The target was a ribbon-helix-helix protein of the CopG family from *Mesorhizobium*, and the binder was an antibody Fv made of a heavy-chain variable domain (HC) and a light-chain variable domain (LC). Everything said here about structure and binding was computed; no laboratory binding measurement stands behind any of it. Residues are numbered sequentially along each chain, not by an antibody scheme.

Target sequence: MTRQSIAEELESAADRIADISRADLQIILRRAALMLRNVAGVPLEPATEDALNSIAAEMKIGRADLIQIVLREWLETNAYLQVREIDEESETNGSA

Starting design: VH: EVQLVESGGGLVQPGKSLKLSCEASGFSFRTSPMHWVRQAPGRGLESVAYINSAGSSTKYADAVKGRFTVSRDNAKNLLFLQMNILKSEDTAMYYCARDDFGFDYWGQGTMVTVSS VL: DIQMTQSPSSLPASLGDRVTINCQASQDIENDLNWYQQKPGKAPKLLIYYANKLEDGVPSRFSGSGSGRDSSFTISSLESEDIGSYYCQQDEEHPVTFGPGTKLEIK

Computed backbone of the complex, before any changes:
């Protein structure tokens, strides 16, 4: 199930709360709990989230792609990750 | 116990319509999002249509948008695929599948052949 | 839409071999990746969900790994019943999409 699909199921259950059976509600809630246990994520402060979303939109890339770029650049700059060889003629940015 | 049984496949001419059915049993159909997935002979899997548990949200593959309509009857445990303006490239085995963090149950499929 | 690729497209292997199939997405799908086995003439069977979680009743010789754009599927020791086609499938966004498949054959 996509995360969008699980959100739709939760919203539908909330809209129908007076009519939904306890058994059906239990299924929907357990499904959402399973998703939350399996989401890979690091909680970030709201200001950090806003900055990432703004930069990702400006660069026209996904949030996760931006995070990987930032982390790899930091790890390479601080010598925790080996810098890949870059052609002299292509230079201006770090590459993977 | 969990069973999905497709029906309604057959041989049809291009431009014609066909309606597939899927009967569900052994699980809570009314809380389960459902998919139609097809496989052309000797080819891979292609998701065709998605419908949420309430029937209020649907999604389609680009190849079938405007031609196919997924619907459901939760009182009768039935899922449907209305296929209009059929093309030869729609020739495939059509499966219905339950979506529960992946397609954990599939029917055996119903064959649709679109040929002049 | 998210396009999925797989390598190799065909994989001959011997009984007892360690087998690895790779899957790549056109954009980040985090860990929203599933793996299926399809034996000839049968419906697909879910093996792995969330990139690395084993579906109930699936033998422990099957495993998955990866995140982001790159994922892999491994059979630790190939058995004769493992013949068939293997598909990855992204579960990040609609429409959900499958890889083109890998046909696994016993030498």
């Amino acid at each position: 199930m996509t995360r969008q699909s699980i959100a739709e199921e939760l919203e539908s259950a909330a809209d129908r709360i007076a009519d939904i059976s306890r058994a059906d509600l239990q299924i929907i809630l357990r499904r959402a709990a399973l998703m939350l246990r399996n989401v890979a994520g690091v909680p970030l402060e709201p200001a950090t989230e806003d900055a990432l979303n703004s930069i990702a939109a400006e660069m026209k890339i996904g949030r996760a792609d931006l995070i990987q770029i930032v982390l790899r650049e930091w790890l390479e700059t601080n010598a925790y990750l080996q810098v890949r060889e870059i052609d002299e003629e292509s230079e201006t940015n770090g590459s993977a | 116990e969990v069973q999905l049984v497709e029906s309604g496949g057959g041989l049809v001419q291009p431009g014609k319509s066909l309606k597939l059915s899927c009967e569900a049993s052994g699980f809570s159909f009314r809380t389960s999002p459902m998919h139609w997935v097809r496989q052309a002979p000797g080819r891979g899997l292609e998701s065709v249509a998605y419908i949420n548990s309430a029937g209020s949200s649907t999604k389609y593959a680009d190849a079938v948008k405007g031609r196919f309509t997924v619907s459901r009857d939760n009182a009768k445990n039935l899922l449907f695929l209305q296929m209009n303006i059929l093309k030869s490239e729609d020739t495939a085995m059509y499966y219905c599948a339950r979506d529960d963090f992946g397609f954990d149950y599939w029917g055996q499929g119903t064959m649709v052949t679109v040929s002049s | 839409d998210i396009q999925m690729t797989q390598s190799p497209s065909s994989l001959p292997a011997s009984l007892g071999d360690r087998v690895t199939i790779n899957c790549q997405a056109s954009q980040d799908i985090e860990n929203d990746l599933n793996w299926y086995q399809q034996k000839p003439g049968k419906a697909p069977k879910l093996l792995i969900y969330y990139a690395n979680k084993l579906e109930d009743g699936v033998p422990s010789r099957f495993s998955g790994s990866g995140s982001g754009r790159d994922s892999s599927f491994t059979i630790s020791s190939l058995e004769s019943e493992d013949i068939g086609s293997y598909y990855c499938q992204q579960d990040e966004e609609h429409p959900v999409t499958f890889g083109p498949g890998t046909k696994l054959e016993i030498k």

The starting design sat over the target's flexible N-terminal end and the helices beside it. HC Arg30 paired with target Asp24, and HC Thr31 packed on Asp24 while its backbone hydrogen-bonded to target Arg31. HC Tyr50, Ser53 and Ser57 made hydrogen bonds among target Ser5, Glu8 and Glu9. HC Phe101 filled a greasy patch of target Ile6, Leu34 and Met35, beside Arg31. On the light chain, Glu30 and Asp32 both formed salt bridges with target Arg3, Tyr50 packed on Asn38, and Asp91 and His94 held target Met1, Thr2 and Ser5. This was the first working design, and each candidate below changed the working design of its moment.

The first candidate carried LC H94T. His94, in CDR-L3, hydrogen-bonded to target Thr2 and Ser5 and packed on Thr2. The replacement is predicted to be tolerated, with binding about unchanged, and the working design stayed as it was. Thr94 made only marginal contact with Thr2, probably because its side chain is smaller. The lost hydrogen bonds seem to have counted for little in the prediction.

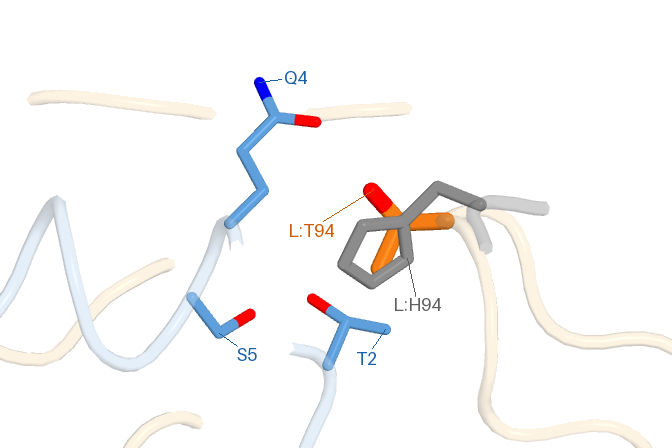
LC H94T, with the old side chain in gray, the new one in orange and target residues Thr2, Gln4 and Ser5 in blue. Only one of the repeated predictions is pictured each time, with dashes for its possible hydrogen bonds; a bond that most other predictions lack is treated as absent in the text.

The next candidate combined HC Y50L, HC S53N and LC Y50Q. HC Tyr50 hydrogen-bonded to target Ser5 and Glu8, HC Ser53 bonded to Glu9 through both backbone and side chain, and LC Tyr50 packed on Asn38. Together the replacements are predicted to be damaging, and they were not kept. Leu50 hardly met Ser5, and Asn53 packed on Glu9 without the hydrogen bonds, while LC Gln50 still packed on Asn38. HC Lys59 gained a salt bridge with Glu8. The loss of polar contacts to the acidic helix may explain the result, but the three changes cannot be separated here.

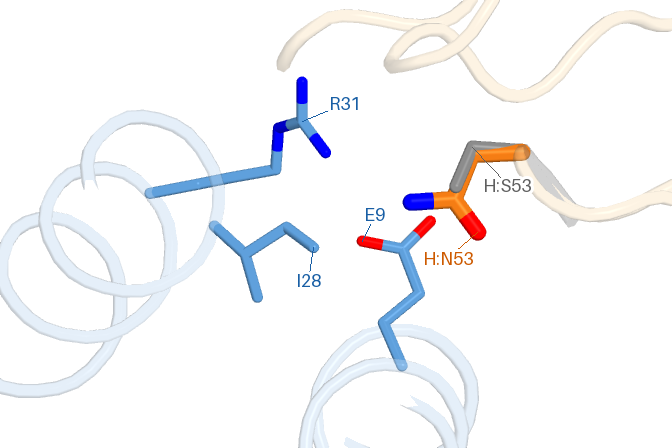
HC S53N, shown with target residues Glu9, Ile28 and Arg31.

LC D32S came next, in CDR-L1, where Asp32 formed a salt bridge with target Arg3. The replacement is predicted to be tolerated, neither better nor worse, and the working design did not change. Ser32 had no lasting contact with the target, but LC Glu92 now paired with Arg3. That substitute salt bridge is a likely reason why so little was lost.

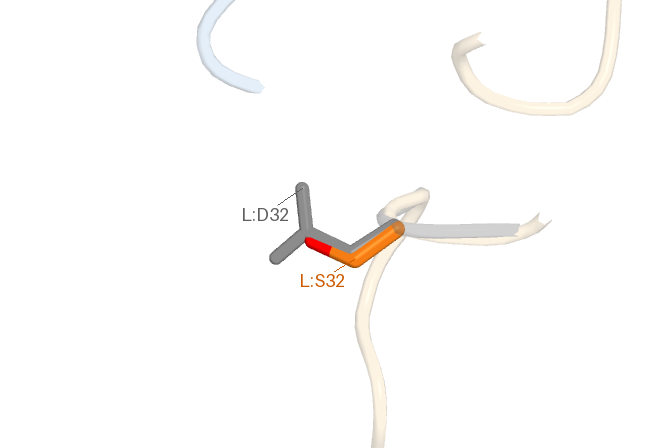
LC D32S, with no target residue close enough to be drawn.

HC Y50I then tested one of the earlier positions alone. Tyr50 still hydrogen-bonded to target Ser5 and Glu8 and packed on Ser5. The candidate is predicted to bind about as tightly as the working design, which was retained. Ile50 kept no steady contact, yet HC Lys59 formed a salt bridge with Glu8 and LC Glu92 formed one with Arg3. These new charge pairs may have offset the loss.

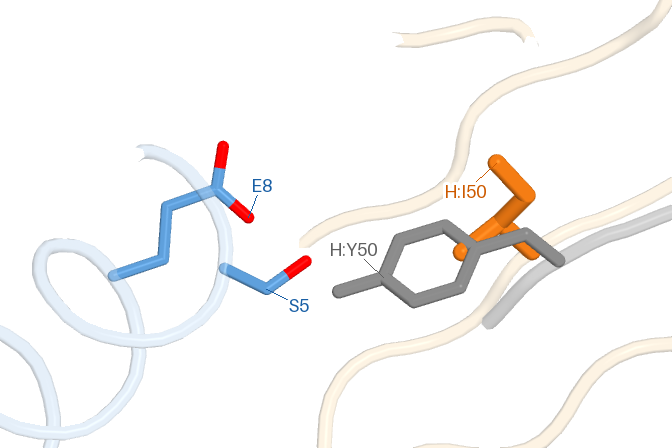
HC Y50I, shown with target residues Ser5 and Glu8.

Another candidate returned to LC position 32 with D32F, again replacing the Asp that paired with target Arg3. It is predicted to bind more tightly, and it became the working design. Phe32 packed on Arg3, Met35 and Val39, while LC Glu92 took up the salt bridge with Arg3. Ser32 had seen the same Glu92 pairing without a gain, so the improvement probably came from the large aromatic side chain covering hydrophobic Met35 and Val39.

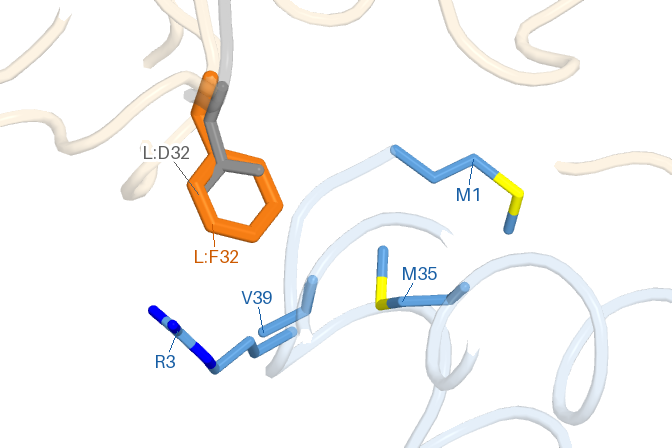
LC D32F, shown with target residues Met1, Arg3, Met35 and Val39.

With Phe32 in place, HC F101M was tried in CDR-H3. Phe101 packed on target Arg31, Leu34 and Met35. The replacement is predicted to be tolerated, with no real change, and the working design stood. Met101 kept its packing on Arg31 and Leu34 but not on Met35, which LC Tyr50 now packed against. One bulky hydrophobic side chain had replaced another, which probably explains the small effect.

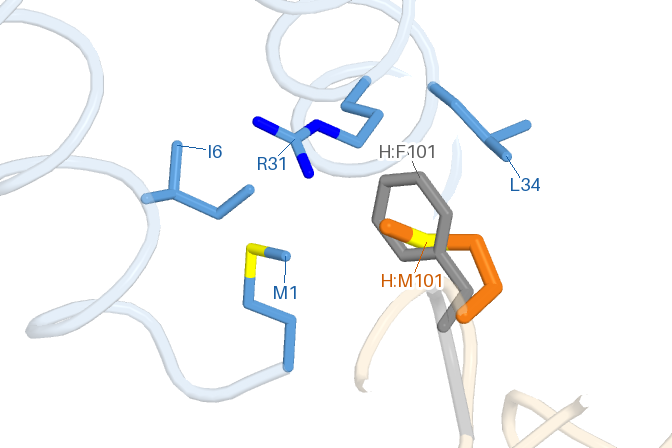
HC F101M, shown with target residues Met1, Ile6, Arg31 and Leu34.

The following candidate joined HC N52D, S53D and D100S. Asn52 lightly touched target Glu8 and Glu9, Ser53 hydrogen-bonded to Glu9 through backbone and side chain, and Asp100 grazed Met1 and Arg31. The set is predicted to be severely damaging, and it was dropped. Asp53 packed against Glu9 with like charges close together, Asp52 lost its steady contact, and HC Tyr50 lost its hydrogen bond to Glu8. Ser100 gained a backbone-to-backbone hydrogen bond with Met1. Repulsion between acids is the likeliest cause, though no single change was isolated.

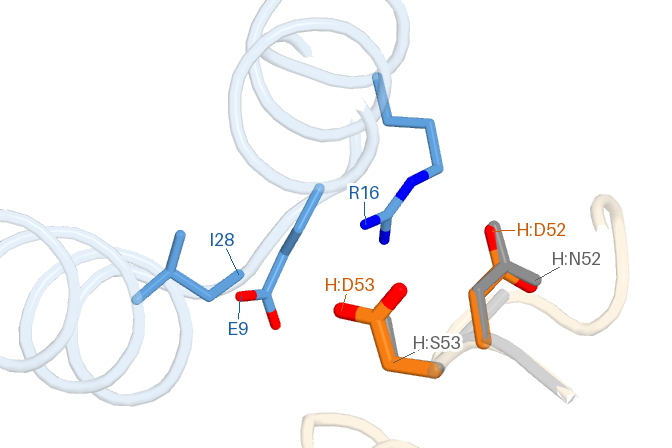
HC S53D and N52D, shown with target residues Glu9, Arg16 and Ile28.

LC D91Y was a single replacement in CDR-L3. The Asp91 side chain hydrogen-bonded to the backbone of target Met1. The change is predicted to weaken binding, so Asp91 remained. Tyr91 packed on Met1 and Thr2 but made no hydrogen bond. The added aromatic surface apparently did not repay the lost polar contact.

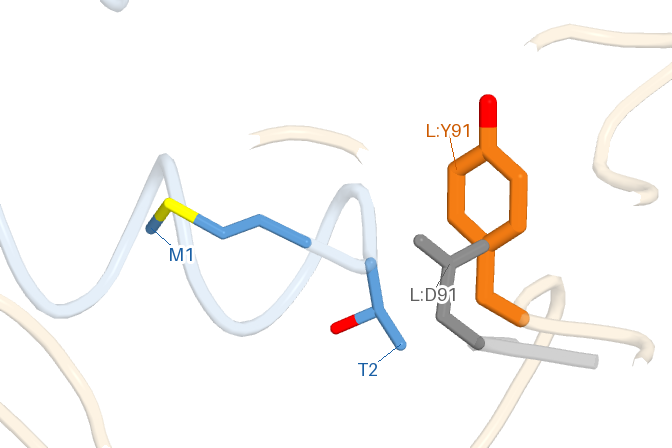
LC D91Y, shown with target residues Met1 and Thr2.

LC H94D revisited the position of the first candidate. In the working design His94 hydrogen-bonded to target Thr2 and Ser5 and packed on Thr2 and Gln4. The replacement is predicted to be tolerated, again with binding about level, and His94 was retained. Asp94 kept the hydrogen bond to Thr2 and packed there, but gave up Ser5 and Gln4. A small polar side chain could evidently still serve Thr2.

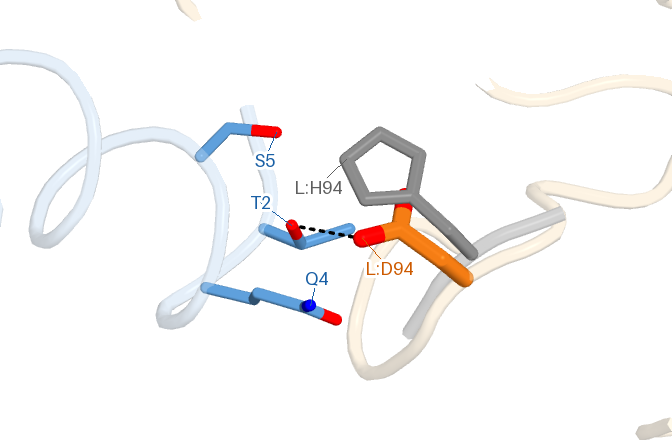
LC H94D, shown with target residues Thr2, Gln4 and Ser5.

HC T31E altered CDR-H1, where Thr31 packed on target Asp24 and its backbone hydrogen-bonded to Arg31. It is predicted to be highly damaging, and the working design was left alone. Glu31 kept both contacts and added a salt bridge with Arg16, but its negative charge lay close to Glu9 and Asp24. Repulsion from those two acids probably outweighed the new pairing.

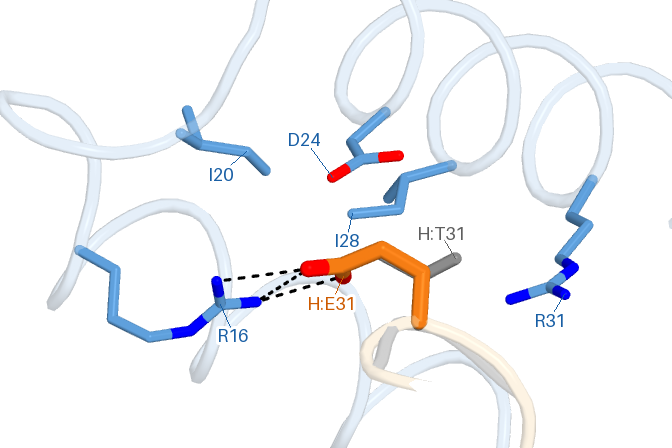
HC T31E, shown with target residues Arg16, Ile20, Asp24, Ile28 and Arg31.

A three-part candidate carried HC F101W, LC E92D and LC E93I. Phe101 packed on target Arg31, Leu34 and Met35, Glu92 formed a salt bridge with Arg3, and Glu93 only brushed Thr2. The combination is predicted to bind far more weakly, and it was set aside. Trp101 packed on Leu34, Met35 and Asn38 but no longer on Arg31, and HC Asp99 lost its hydrogen bond to the Met1 backbone. Asp92 kept the Arg3 salt bridge, and Ile93 met Thr2 as slightly as Glu93 had. The larger Trp may have fitted poorly, but this candidate cannot prove it.

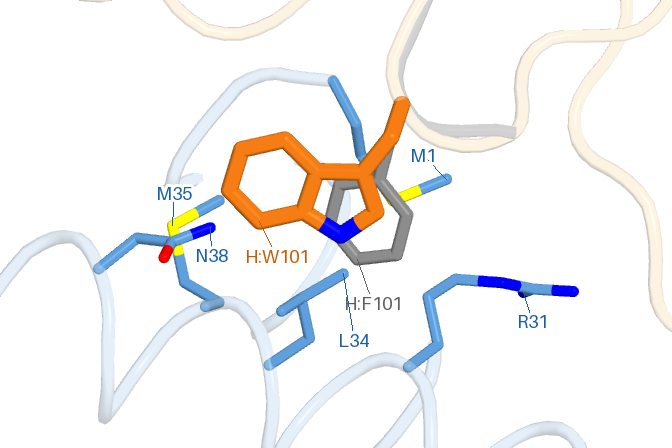
HC F101W, shown with target residues Met1, Arg31, Leu34, Met35 and Asn38.

HC A54Q changed a CDR-H2 residue that had little to do: Ala54 just reached target Ser12. The replacement is predicted to be advantageous, and it was carried forward into the working design. Gln54 packed on Arg16. Its longer, polar side chain probably gained contact that Ala could not offer.

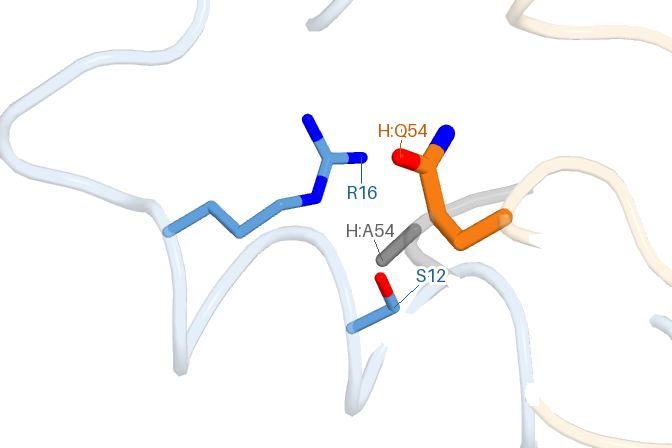
HC A54Q, shown with target residues Ser12 and Arg16.

The next candidate brought together HC F101W, HC G102Y and LC V96L. Phe101 now packed on target Met1, Ile6, Arg31, Leu34 and Met35, while Gly102 and LC Val96 had only faint contact with Met1 and Thr2 respectively. The group is predicted to be severely damaging, and none of it was kept. Trp101 packed on Leu34, Met35 and Asn38, losing Met1, Ile6 and Arg31 from its packing, though its backbone bonded to that of Met1. Tyr102 and Leu96 added almost nothing. Trp's size is again a plausible fault, but its partners may share the blame.

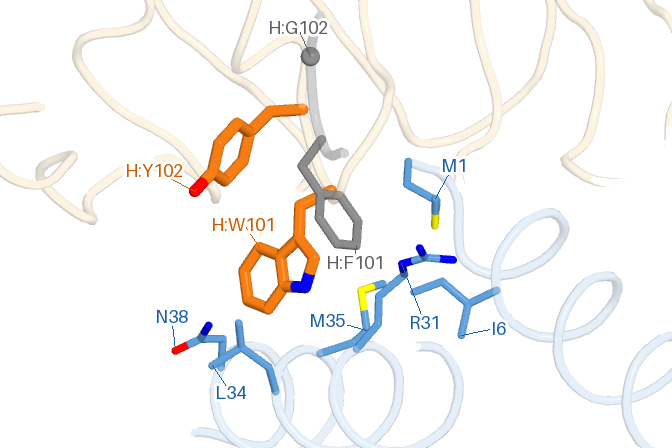
HC F101W and G102Y, shown with target residues Met1, Ile6, Arg31, Leu34, Met35 and Asn38.

HC T31N tried an uncharged side chain where Thr31 packed on target Asp24 and bonded through its backbone to Arg31. It is predicted to be damaging, and Thr31 stayed. Yet Asn31 kept those contacts, added a hydrogen bond to Asp24 and packed on Ile27. The contacts do not explain the weaker prediction.

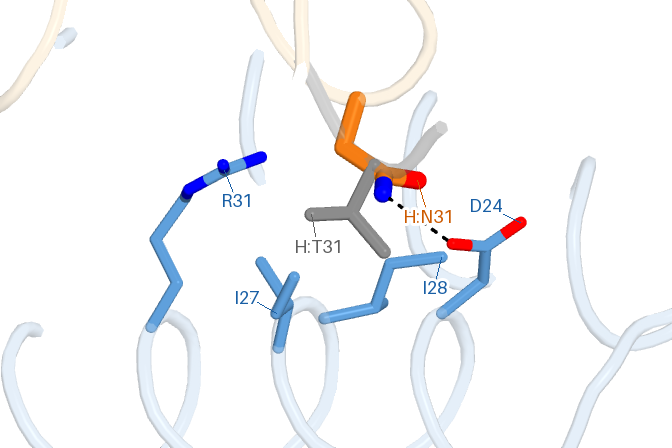
HC T31N, shown with target residues Asp24, Ile27, Ile28 and Arg31.

Another combination held HC Y50K, HC K59R and LC E30G. Tyr50 hydrogen-bonded to target Ser5 and Glu8, Lys59 came only marginally near Gln4, and LC Glu30 formed a salt bridge with Arg3. The candidate is predicted to bind more tightly, and all three changes entered the working design. Lys50 kept a hydrogen bond to Ser5 and formed a salt bridge with Glu8, as did Arg59; Gly30 made no steady contact. Two basic residues facing an acidic one offer a likely reason, although the share of each change is unknown.

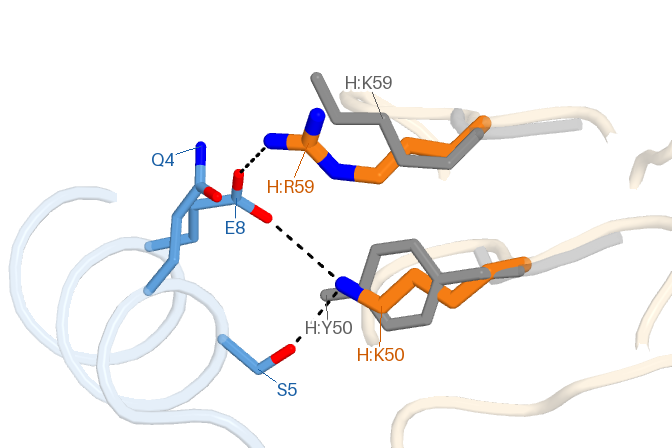
HC Y50K and K59R, shown with target residues Gln4, Ser5 and Glu8.

The candidate after that combined HC S57R, HC F101L and LC Y50V. Ser57 hydrogen-bonded to target Glu8, Phe101 packed on Arg31, Leu34 and Met35, and LC Tyr50 packed on Asn38 and Val39 while hydrogen-bonding to the Asn38 backbone. The set is predicted to weaken binding, and the working design held. Arg57 gained a salt bridge with Glu8, but Leu101 lost Arg31 and Val50 lost the hydrogen bond. Replacing two aromatic side chains with smaller ones may have cost more than the new charge pair gave, though the effects cannot be divided.

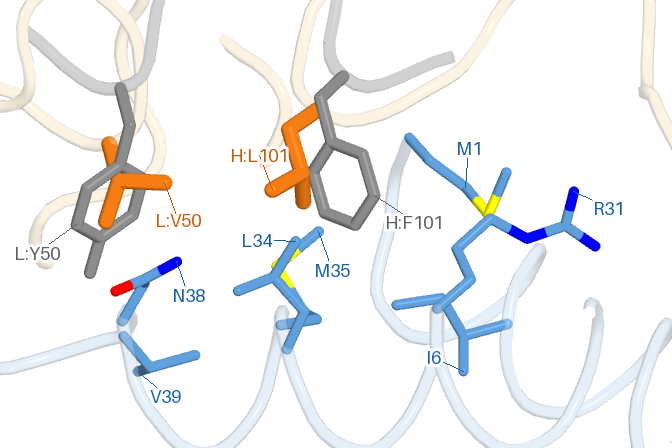
HC F101L and LC Y50V, shown with target residues Met1, Ile6, Arg31, Leu34, Met35, Asn38 and Val39.

The best design overall was therefore the one carrying HC Y50K, A54Q and K59R with LC E30G and D32F. It is predicted to bind far more tightly than the starting design, through an interface modelled with confidence.

Final design: VH: EVQLVESGGGLVQPGKSLKLSCEASGFSFRTSPMHWVRQAPGRGLESVAKINSQGSSTRYADAVKGRFTVSRDNAKNLLFLQMNILKSEDTAMYYCARDDFGFDYWGQGTMVTVSS VL: DIQMTQSPSSLPASLGDRVTINCQASQDIGNFLNWYQQKPGKAPKLLIYYANKLEDGVPSRFSGSGSGRDSSFTISSLESEDIGSYYCQQDEEHPVTFGPGTKLEIK

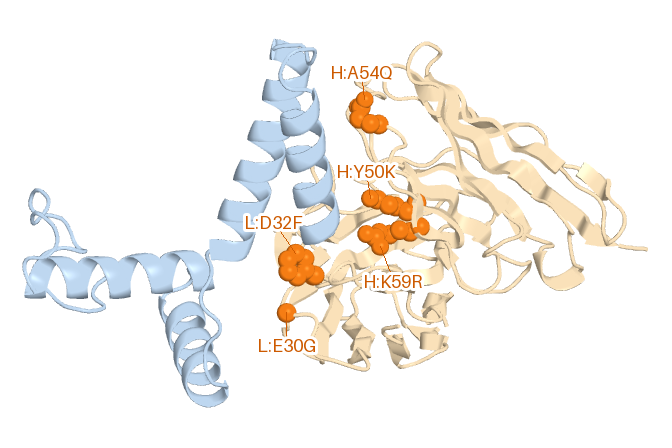
The whole final complex, with the target in pale blue, the binder in pale orange and the side chains that differ from the start as orange spheres.

The predictions favor a binder that matches the target's charges region by region. Toward target Glu8, basic side chains at HC 50 and 59 are favored, though they were tested only together and with LC E30G; Ile at HC 50 was tolerated alone. HC 53 is best left as Ser beside Glu9, since Asn and Asp appeared only in weaker combinations. At HC 54, Gln is favored for its contact with Arg16. HC 31 should remain Thr: Asn was damaging and Glu much more so. New acids near Glu8, Glu9 and Asp24 are best avoided.

Over Leu34 and Met35, HC 101 calls for a hydrophobic side chain of moderate size. Phe served well and Met was tolerated, while Trp and Leu appeared only in weaker combinations, so their own effects remain uncertain. LC 32 favors aromatic Phe against Met35 and Val39, whereas Ser merely sufficed. Keeping Tyr at LC 50 is prudent, since Gln and Val were seen only in weaker groups. Near the target's N-terminus, LC 91 needs Asp to hold the Met1 backbone, and an acid at LC 92 suits Arg3. LC 94 is forgiving, with Thr and Asp both tolerated in place of His.